# Editing a nanobody against a winged helix-turn-helix regulator

The target is a winged helix-turn-helix transcriptional regulator from Lacticaseibacillus.

Target sequence: MAYSSAQQEALKEFKQDIGHLNALSNTNRQRLIMMLGAAKNNSGVKVSDLADAIGLSQPATSHHLKRLKDIGMVASRHEGNMIYYYLTLDDTIARLERLASALRRQTEEYETGESQDS

Starting nanobody, numbered sequentially along the chain: DVQLQESGGGSVQAGGSLTLSCTASGLSGGILMSGWYRQAPGKERELIATIFFDGQTFYKDSVQGRFIITRDNTGDNTKSTVTLQMNRLKPEDTAVYYCNTLDRSSGRMTWGQGTRVTVSS

Predicted structure:
């Protein structure tokens, strides 16, 4: 076996989080997440207004929002014939925190070798 | 309700400068973003510059380095003035320029009426 316990944990977190990491790799999706997170209400923002804010067509914006929705980063609601989106990031945040912790433990294990703090 | 007041348009020779201004009033909690779009005759409206709630900015490649977007908010976050400084203007920059503002509390977008900019060679 080539990996330490900390390395195995980090690899496990990478594999579990690849879909979330891929969703976050696009600048337009990052902007959508940041804007939805800064909104002061939980009612969300209309798809047409999000499209205007990032300078994309409504179909292109809806495509990005659907990708985020499919992995649970956003949710939608309908009011009449309008669709509003809002953040649902709790699970994604927990996953990224676990990944960060695993990477930090790997780095500490490498630098200190076999030592363990008391 | 949010109200937008645009100003600063006009005619200028190529190589010149203009400053556009957009004051949003009636905001509740400030802006999520304010931006400038333009629409040249026969063309689709395009986003050219944006400033977000955290001060980050975005520029379309065609205006990067020539246009500067800035924002000044009142302390109670009920007003925001967004300014577009346009330098080294080219005939291709001739268009109607529109500001927009997304209100942070309501999540609703408001658009200005448009300001004409004409750049002659």
């Amino acid at each position: 076996m080539a990996y330490s316990s900390a390395q195995q944990e980090a690899l496990k977190e990478f594999k579990q989080d690849i879909g979330h990491l891929n969703a976050l790799s696009n600048t337009n999706r990052q902007r959508l997440i940041m804007m939805l997170g800064a909104a002061k209400n939980n009612s969300g923002v209309k798809v047409s207004d999000l499209a205007d804010a990032i300078g994309l067509s409504q179909p292109a914006t809806s495509h990005h929002l659907k990708r985020l929705k499919d992995i649970g980063m956003v949710a939608s609601r309908h009011e009449g014939n309008m669709i509003y989106y809002y953040l649902t990031l709790d699970d994604t945040i927990a996953r990224l925190e676990r990944l960060a912790s695993a990477l930090r433990r790997q780095t500490e294990e490498y630098e200190t070798g076999e030592s363990q703090d008391s | 309700d949010v109200q937008l007041q645009e100003s600063g348009g006009g005619s200028v020779q190529a190589g010149g400068s203009l400053t556009l201004s957009c004051t949003a009033s009636g905001l509740s909690g400030g802006i999520l973003m304010s931006g400038w779009y333009r629409q040249a005759p026969g063309k689709e409206r395009e986003l050219i510059a944006t400033i977000f709630f955290d001060g980050q900015t975005f520029y379309k490649d065609s205006v990067q380095g020539r246009f500067i977007i800035t924002r000044d908010n009142t302390g109670d976050n009920t007003k925001s003035t967004v300014t577009l400084q346009m330098n080294r203007l080219k005939p291709e920059d001739t268009a109607v320029y529109y500001c927009n503002t997304l209100d942070r509390s309501s999540g609703r977008m408001t658009w200005g009426q448009g300001t004409r900019v004409t750049v002659s060679s």

All structures and outcomes here come from a computer model and remain unconfirmed by experiment.

## Thr50Tyr and Ser106Asn

Problem: With the starting nanobody as the template, what do Thr50Tyr in CDR2 and Ser106Asn in CDR3 do?

Solution: The design ranks far worse. In the template, binder Thr50 only grazes target Ala53, and binder Ser106 makes a backbone hydrogen bond to target Asn41. After the edits, the model cannot place the nanobody reliably. Tyrosine may be too bulky here, but either edit could be responsible.

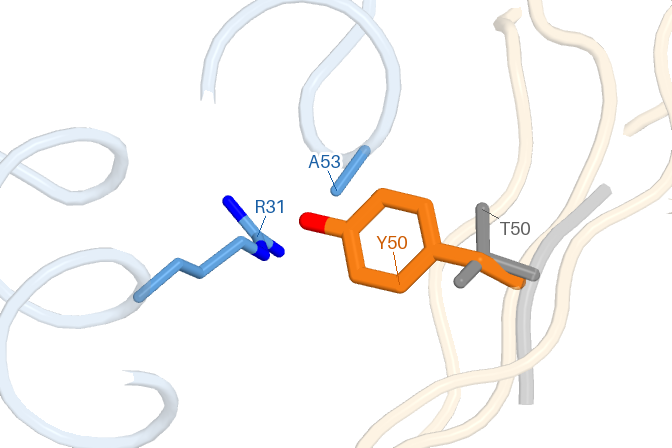
Thr50Tyr with target Arg31 and Ala53, showing the old side chain in gray, the new one in orange and target residues in blue. Here and below, any dashes link polar atoms that lie close in one sampled model; the text follows the consensus of the predictions, so the two can differ.

## Phe52Tyr and Gly107Tyr

Problem: How does the nanobody fare with Phe52Tyr in CDR2 and Gly107Tyr in CDR3?

Solution: It comes out far behind in the prediction. Binder Phe52 normally rests against target Arg31 and Met35, while binder Gly107 brushes target Asn41, Val45 and Asp49. The edited design has no dependable placement, perhaps because of the hydroxyl near methionine or the ring replacing glycine.

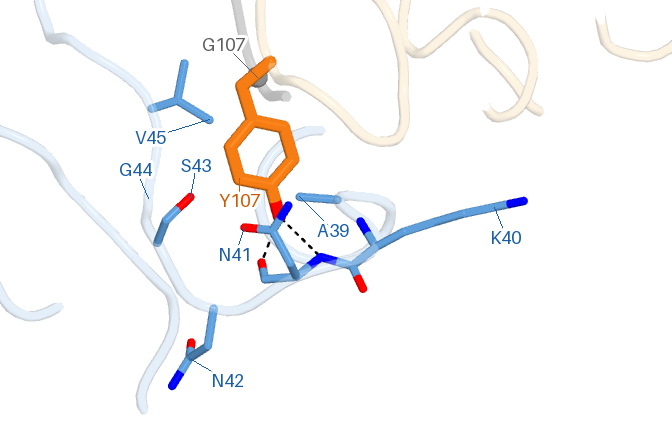
Gly107Tyr with the target stretch from Ala39 to Val45.

## Ser105Asp and Met109Ile

Problem: What follows from Ser105Asp and Met109Ile, both in CDR3?

Solution: This pair ranks much worse, and its binding position is uncertain. The template's Ser105 has a backbone hydrogen bond to target Asn41. Its Met109 has one to target Asp49 and lies against target Asp49, Asp52 and Ala53. Branched isoleucine may fit there less well than flexible methionine, though the new aspartate could also matter.

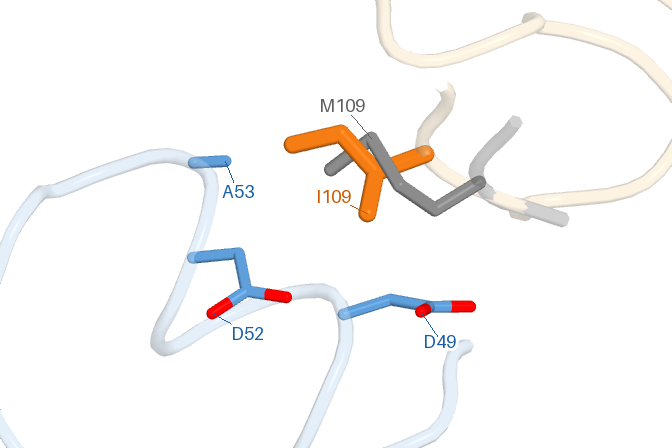
Met109Ile with target Asp49, Asp52 and Ala53.

## Gly29Arg and Leu102Asp

Problem: Where do Gly29Arg in CDR1 and Leu102Asp in CDR3 leave the design?

Solution: It falls far behind in the prediction, with no convincing complex. The template's Gly29 skims target Lys40, and its Leu102 packs against target Val45. Arginine could repel the lysine, and aspartate puts a charge where a hydrophobic contact belongs. Either might explain the loss.

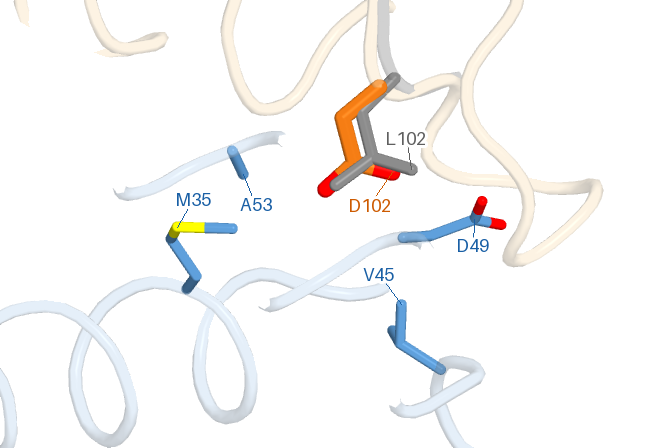
Leu102Asp laid onto the earlier design's pose, with target Met35, Val45, Asp49 and Ala53.

## Leu102Phe and Ser105Pro

Problem: How do Leu102Phe and Ser105Pro in CDR3 compare with the template?

Solution: They rank far worse, and the model settles on no arrangement. Phenylalanine is hydrophobic but broader than the leucine meeting target Val45. Proline restricts the backbone and lacks an amide hydrogen, which could disrupt binder residue 105's bond to target Asn41.

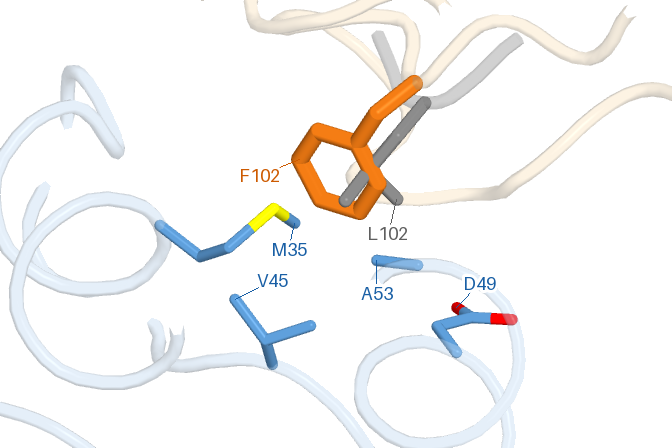
Leu102Phe with target Met35, Val45, Asp49 and Ala53.

## Met33Ile

Problem: What does Met33Ile in CDR1 do alone?

Solution: The design comes out far behind in the prediction. Binder Met33 sits against target Ala53, whereas isoleucine yields no trustworthy placement. Both side chains are hydrophobic, so methionine's reach and unbranched shape probably matter.

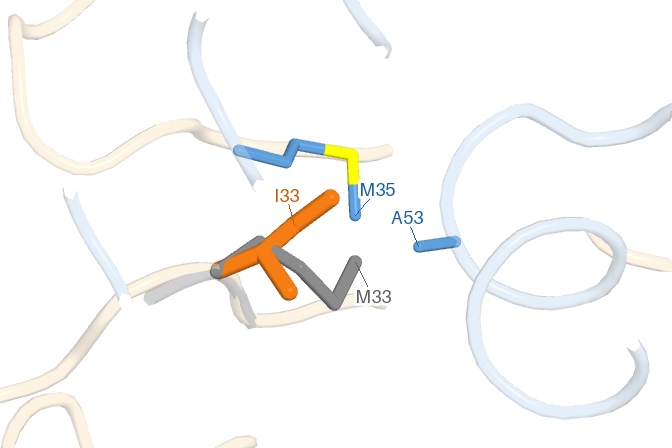
Met33Ile with target Met35 and Ala53.

## Ser105Tyr

Problem: What is the effect of Ser105Tyr in CDR3?

Solution: The design ranks about level with the template, which stays unchanged. Binder Tyr105 keeps serine's backbone hydrogen bond to target Asn41 and also leans on target Lys40. There is evidently room for a ring, but the added contact brings no clear predicted gain.

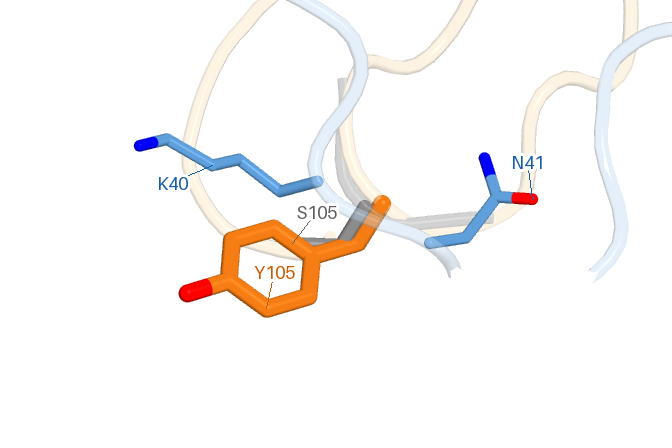
Ser105Tyr with target Lys40 and Asn41.

## Leu102Phe and Gly107Gln

Problem: What happens when Leu102Phe is paired with Gly107Gln in CDR3?

Solution: The result ranks much worse. The template's Leu102 and Gly107 both lie by target Val45, and with both enlarged, no reliable complex emerges. Crowding is plausible. Phe102 has now appeared in two poor designs, though never alone.

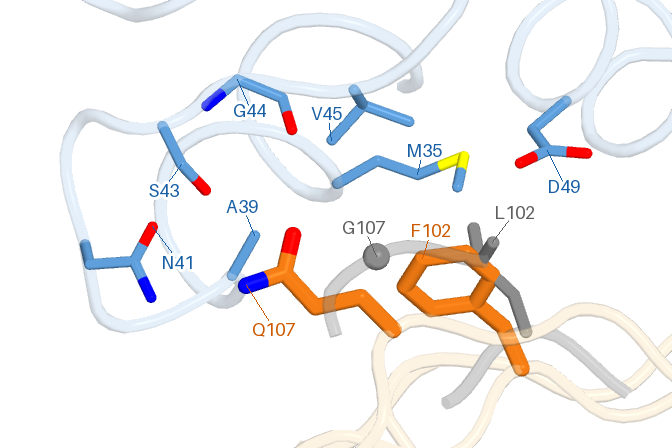
Gly107Gln and Leu102Phe with target residues including Met35, Asn41, Val45 and Asp49.

## Phe53Trp

Problem: How does Phe53Trp in CDR2 affect the ranking?

Solution: It puts the design far behind in the prediction. Binder Phe53 lies against Met34 and Ala38 on a target helix, but with tryptophan the nanobody's position becomes uncertain. The double ring is probably too large for this spot.

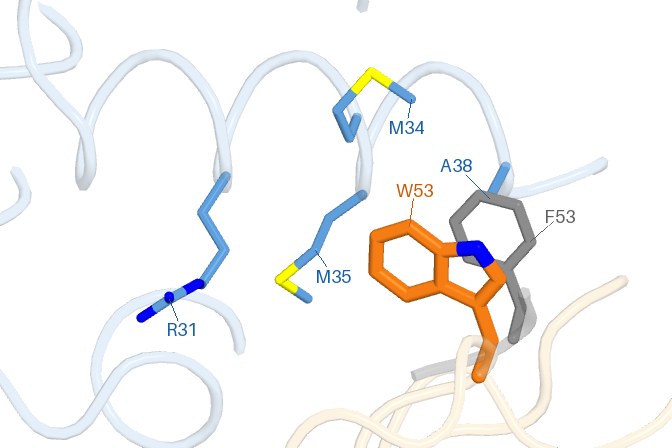
Phe53Trp with target Arg31, Met34, Met35 and Ala38.

## Ile31Phe and Ser105Gln

Problem: What comes of Ile31Phe in CDR1 together with Ser105Gln in CDR3?

Solution: This design ranks better and becomes the template. Binder residue 31 has no consistent target contact before or after. Binder Gln105 retains the backbone hydrogen bond to target Asn41 and adds packing against target Lys40. Elsewhere, binder Asp54 gains a salt bridge to target Arg31. Tyr105 made the same kinds of contact without a gain, so packing on the lysine is unlikely to be the whole explanation, and neither edit can be credited alone.

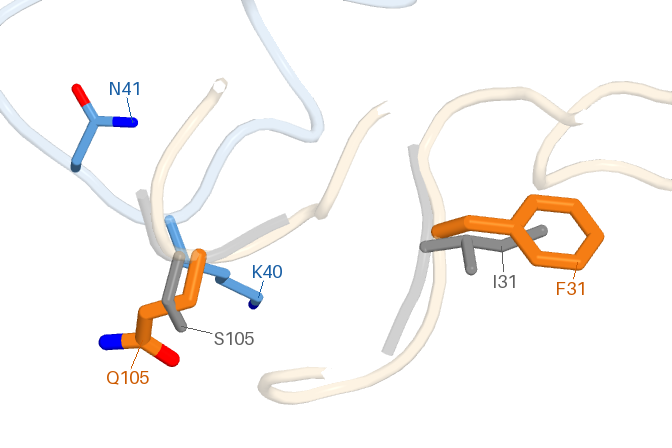
Ser105Gln and Ile31Phe, with target Lys40 and Asn41.

## Phe52Asn and Arg104Trp

Problem: How does the new template respond to Phe52Asn in CDR2 and Arg104Trp in CDR3?

Solution: The design ranks far worse and cannot be placed with confidence. Asparagine removes the ring that meets target Arg31 and Met35. Tryptophan replaces an arginine that packs against target Ala38 and Lys40 and hydrogen-bonds to their backbones. It also removes a positive charge near that lysine, but any relief appears to be outweighed.

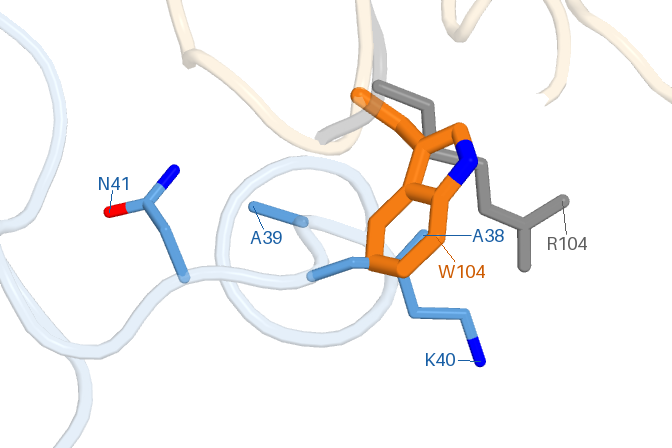
Arg104Trp laid onto the earlier design's pose, with target Ala38, Ala39, Lys40 and Asn41.

## Leu102Gly and Gly107Ser

Problem: What do Leu102Gly and Gly107Ser do in CDR3?

Solution: Together they come out far behind in the prediction, without a dependable complex. Glycine removes the side chain covering target Val45 and may loosen the loop. Serine adds only a little bulk near target Asn41, Val45 and Asp49, so losing leucine seems the likelier cause.

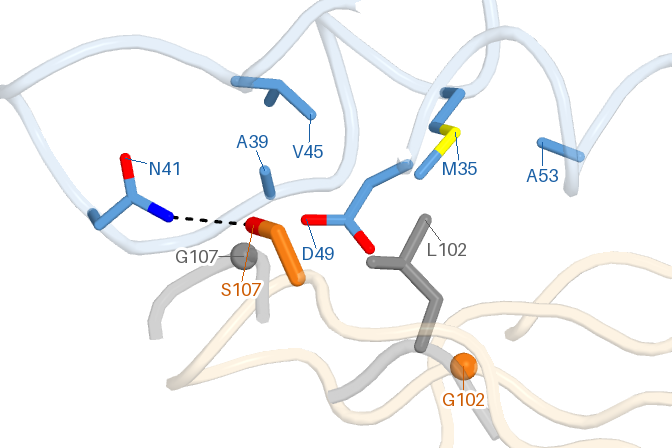
Gly107Ser and Leu102Gly with target residues including Met35, Asn41, Val45 and Asp49.

## Phe53Tyr and Met109Phe

Problem: Where does a design with Phe53Tyr in CDR2 and Met109Phe in CDR3 rank?

Solution: It ranks much worse, with its position unresolved. Tyrosine brings a hydroxyl to a ring that meets target Met34, Met35 and Ala38 in the template. Phenylalanine substitutes a rigid ring for the flexible chain along target Asp49, Asp52 and Ala53. Either could spoil the fit.

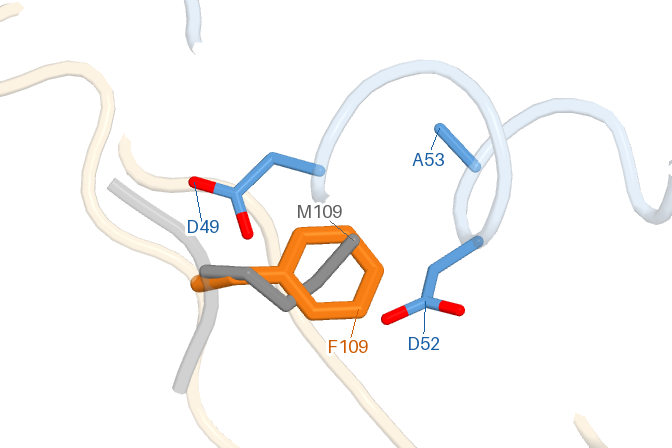
Met109Phe with target Asp49, Asp52 and Ala53.

## Phe53Leu and Gly107His

Problem: What results from Phe53Leu in CDR2 and Gly107His in CDR3?

Solution: The pair lands far behind in the prediction, and no clear binding arrangement appears. Leucine offers less surface to target Met34, Met35 and Ala38, while histidine may crowd target Asn41 and Val45. Their effects cannot be separated.

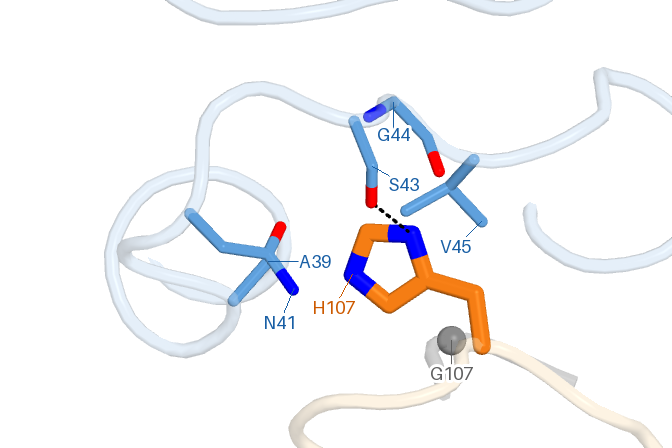
Gly107His with target Ala39, Asn41, Ser43, Gly44 and Val45.

## Asp54Leu and Ser106Asp

Problem: How do Asp54Leu in CDR2 and Ser106Asp in CDR3 fare?

Solution: They rank far worse, and the model finds no credible placement. Leucine cannot keep binder Asp54's salt bridge to target Arg31. Aspartate might disturb the loop where binder Ser106 makes its backbone hydrogen bond to target Asn41.

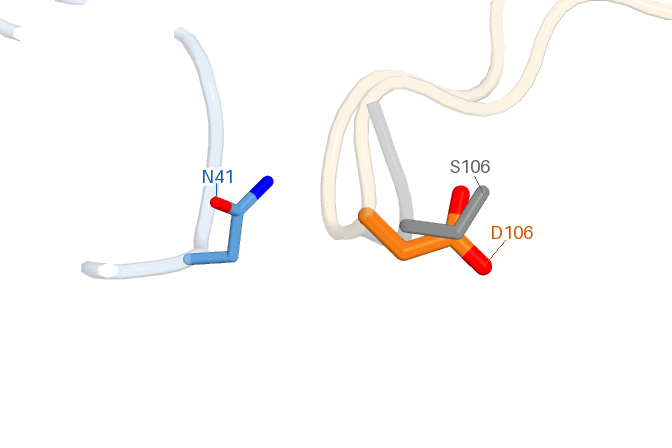
Ser106Asp laid onto the earlier design's pose, with target Asn41.

## Gln56Asp

Problem: What does Gln56Asp in CDR2 do by itself?

Solution: It comes out ahead in the prediction and is carried into the template. Binder Gln56 only brushes target Arg31, and Asp56 has no consistent contact. Binder Asp54 also loses its salt bridge to that arginine, and binder Ser106 its backbone bond to target Asn41. These contacts do not explain the gain, although negative charge near the arginine may help.

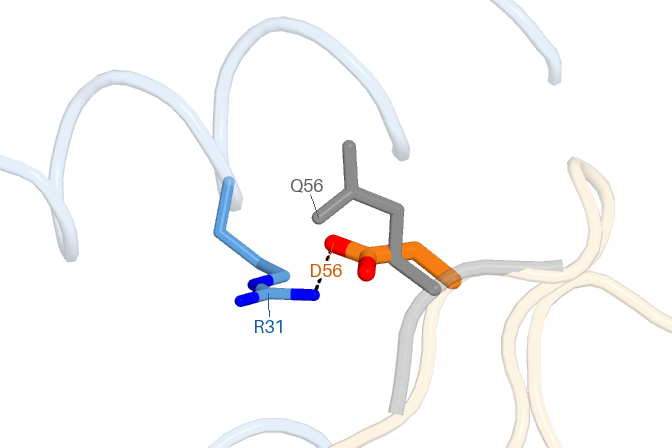
Gln56Asp with target Arg31.

## Phe53Ile and Gly107Ser

Problem: What happens with Phe53Ile in CDR2 and Gly107Ser in CDR3?

Solution: The design ranks better, and both edits are kept. Binder Ile53 meets target Ala38 but gives up phenylalanine's contact with target Met34. Where glycine made only glancing contacts, binder Ser107 hydrogen-bonds to target Asn41 and packs against target Val45. Binder Thr57 gains a backbone hydrogen bond to target Arg31, while binder Arg104 stops packing on target Ala38. Neither edit is isolated, but serine's acceptability here suggests that Leu102Gly causes the earlier pair's loss.

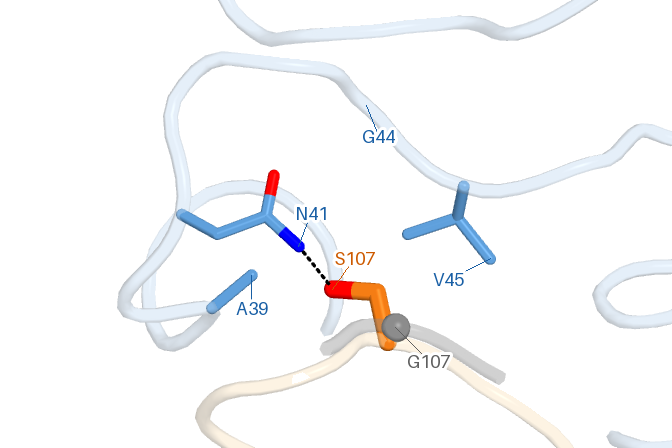
Gly107Ser with target Ala39, Asn41, Gly44 and Val45.

## The overall best design

The best design carries Ile31Phe, Phe53Ile, Gln56Asp, Ser105Gln and Gly107Ser. It ranks far better than the starting nanobody, and its predicted interface is moderately confident. In this complex, binder Asp56 does form a salt bridge with target Arg31, and binder Ser106 again bonds to target Asn41.

Final sequence: DVQLQESGGGSVQAGGSLTLSCTASGLSGGFLMSGWYRQAPGKERELIATIFIDGDTFYKDSVQGRFIITRDNTGDNTKSTVTLQMNRLKPEDTAVYYCNTLDRQSSRMTWGQGTRVTVSS

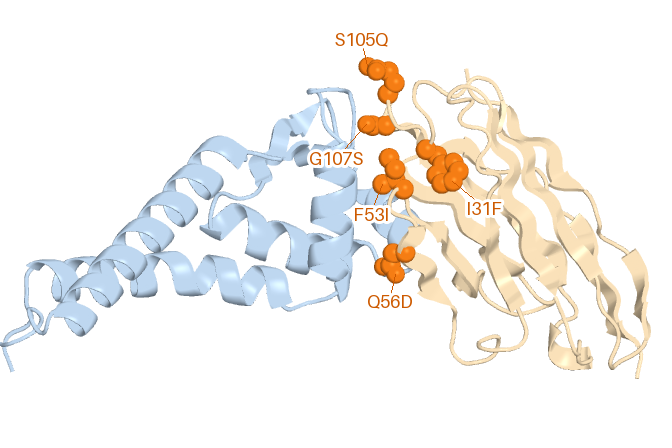
The whole final complex, with the target in pale blue, the binder in pale orange and side chains that differ from the start as orange spheres.

## What the target wants from a binder

Along the target helix bearing Arg31, Met35 and Ala38, the predictions favor hydrophobic side chains of suitable shape, as in binder Leu32, Met33, Phe52 and Ile53, with an acidic residue near the arginine. Target Asp49, Asp52 and Ala53 are met by binder Met109, with framework Tyr37 and Trp111 also against Asp52.

At the target loop containing Lys40, Asn41 and Val45, the predictions favor hydrogen bonds from binder residues 104 to 107, many involving backbone. Arginine at 104, glutamine at 105 and small serines at 106 and 107 suit this region, while binder Leu102 covers the valine.

The clearest edits to avoid are Met33Ile and Phe53Trp, each heavily disfavored alone. Replacing binder Phe52, Leu102 or Met109, or putting a large residue at 107, also looks risky in the predictions, though that evidence comes only from paired edits.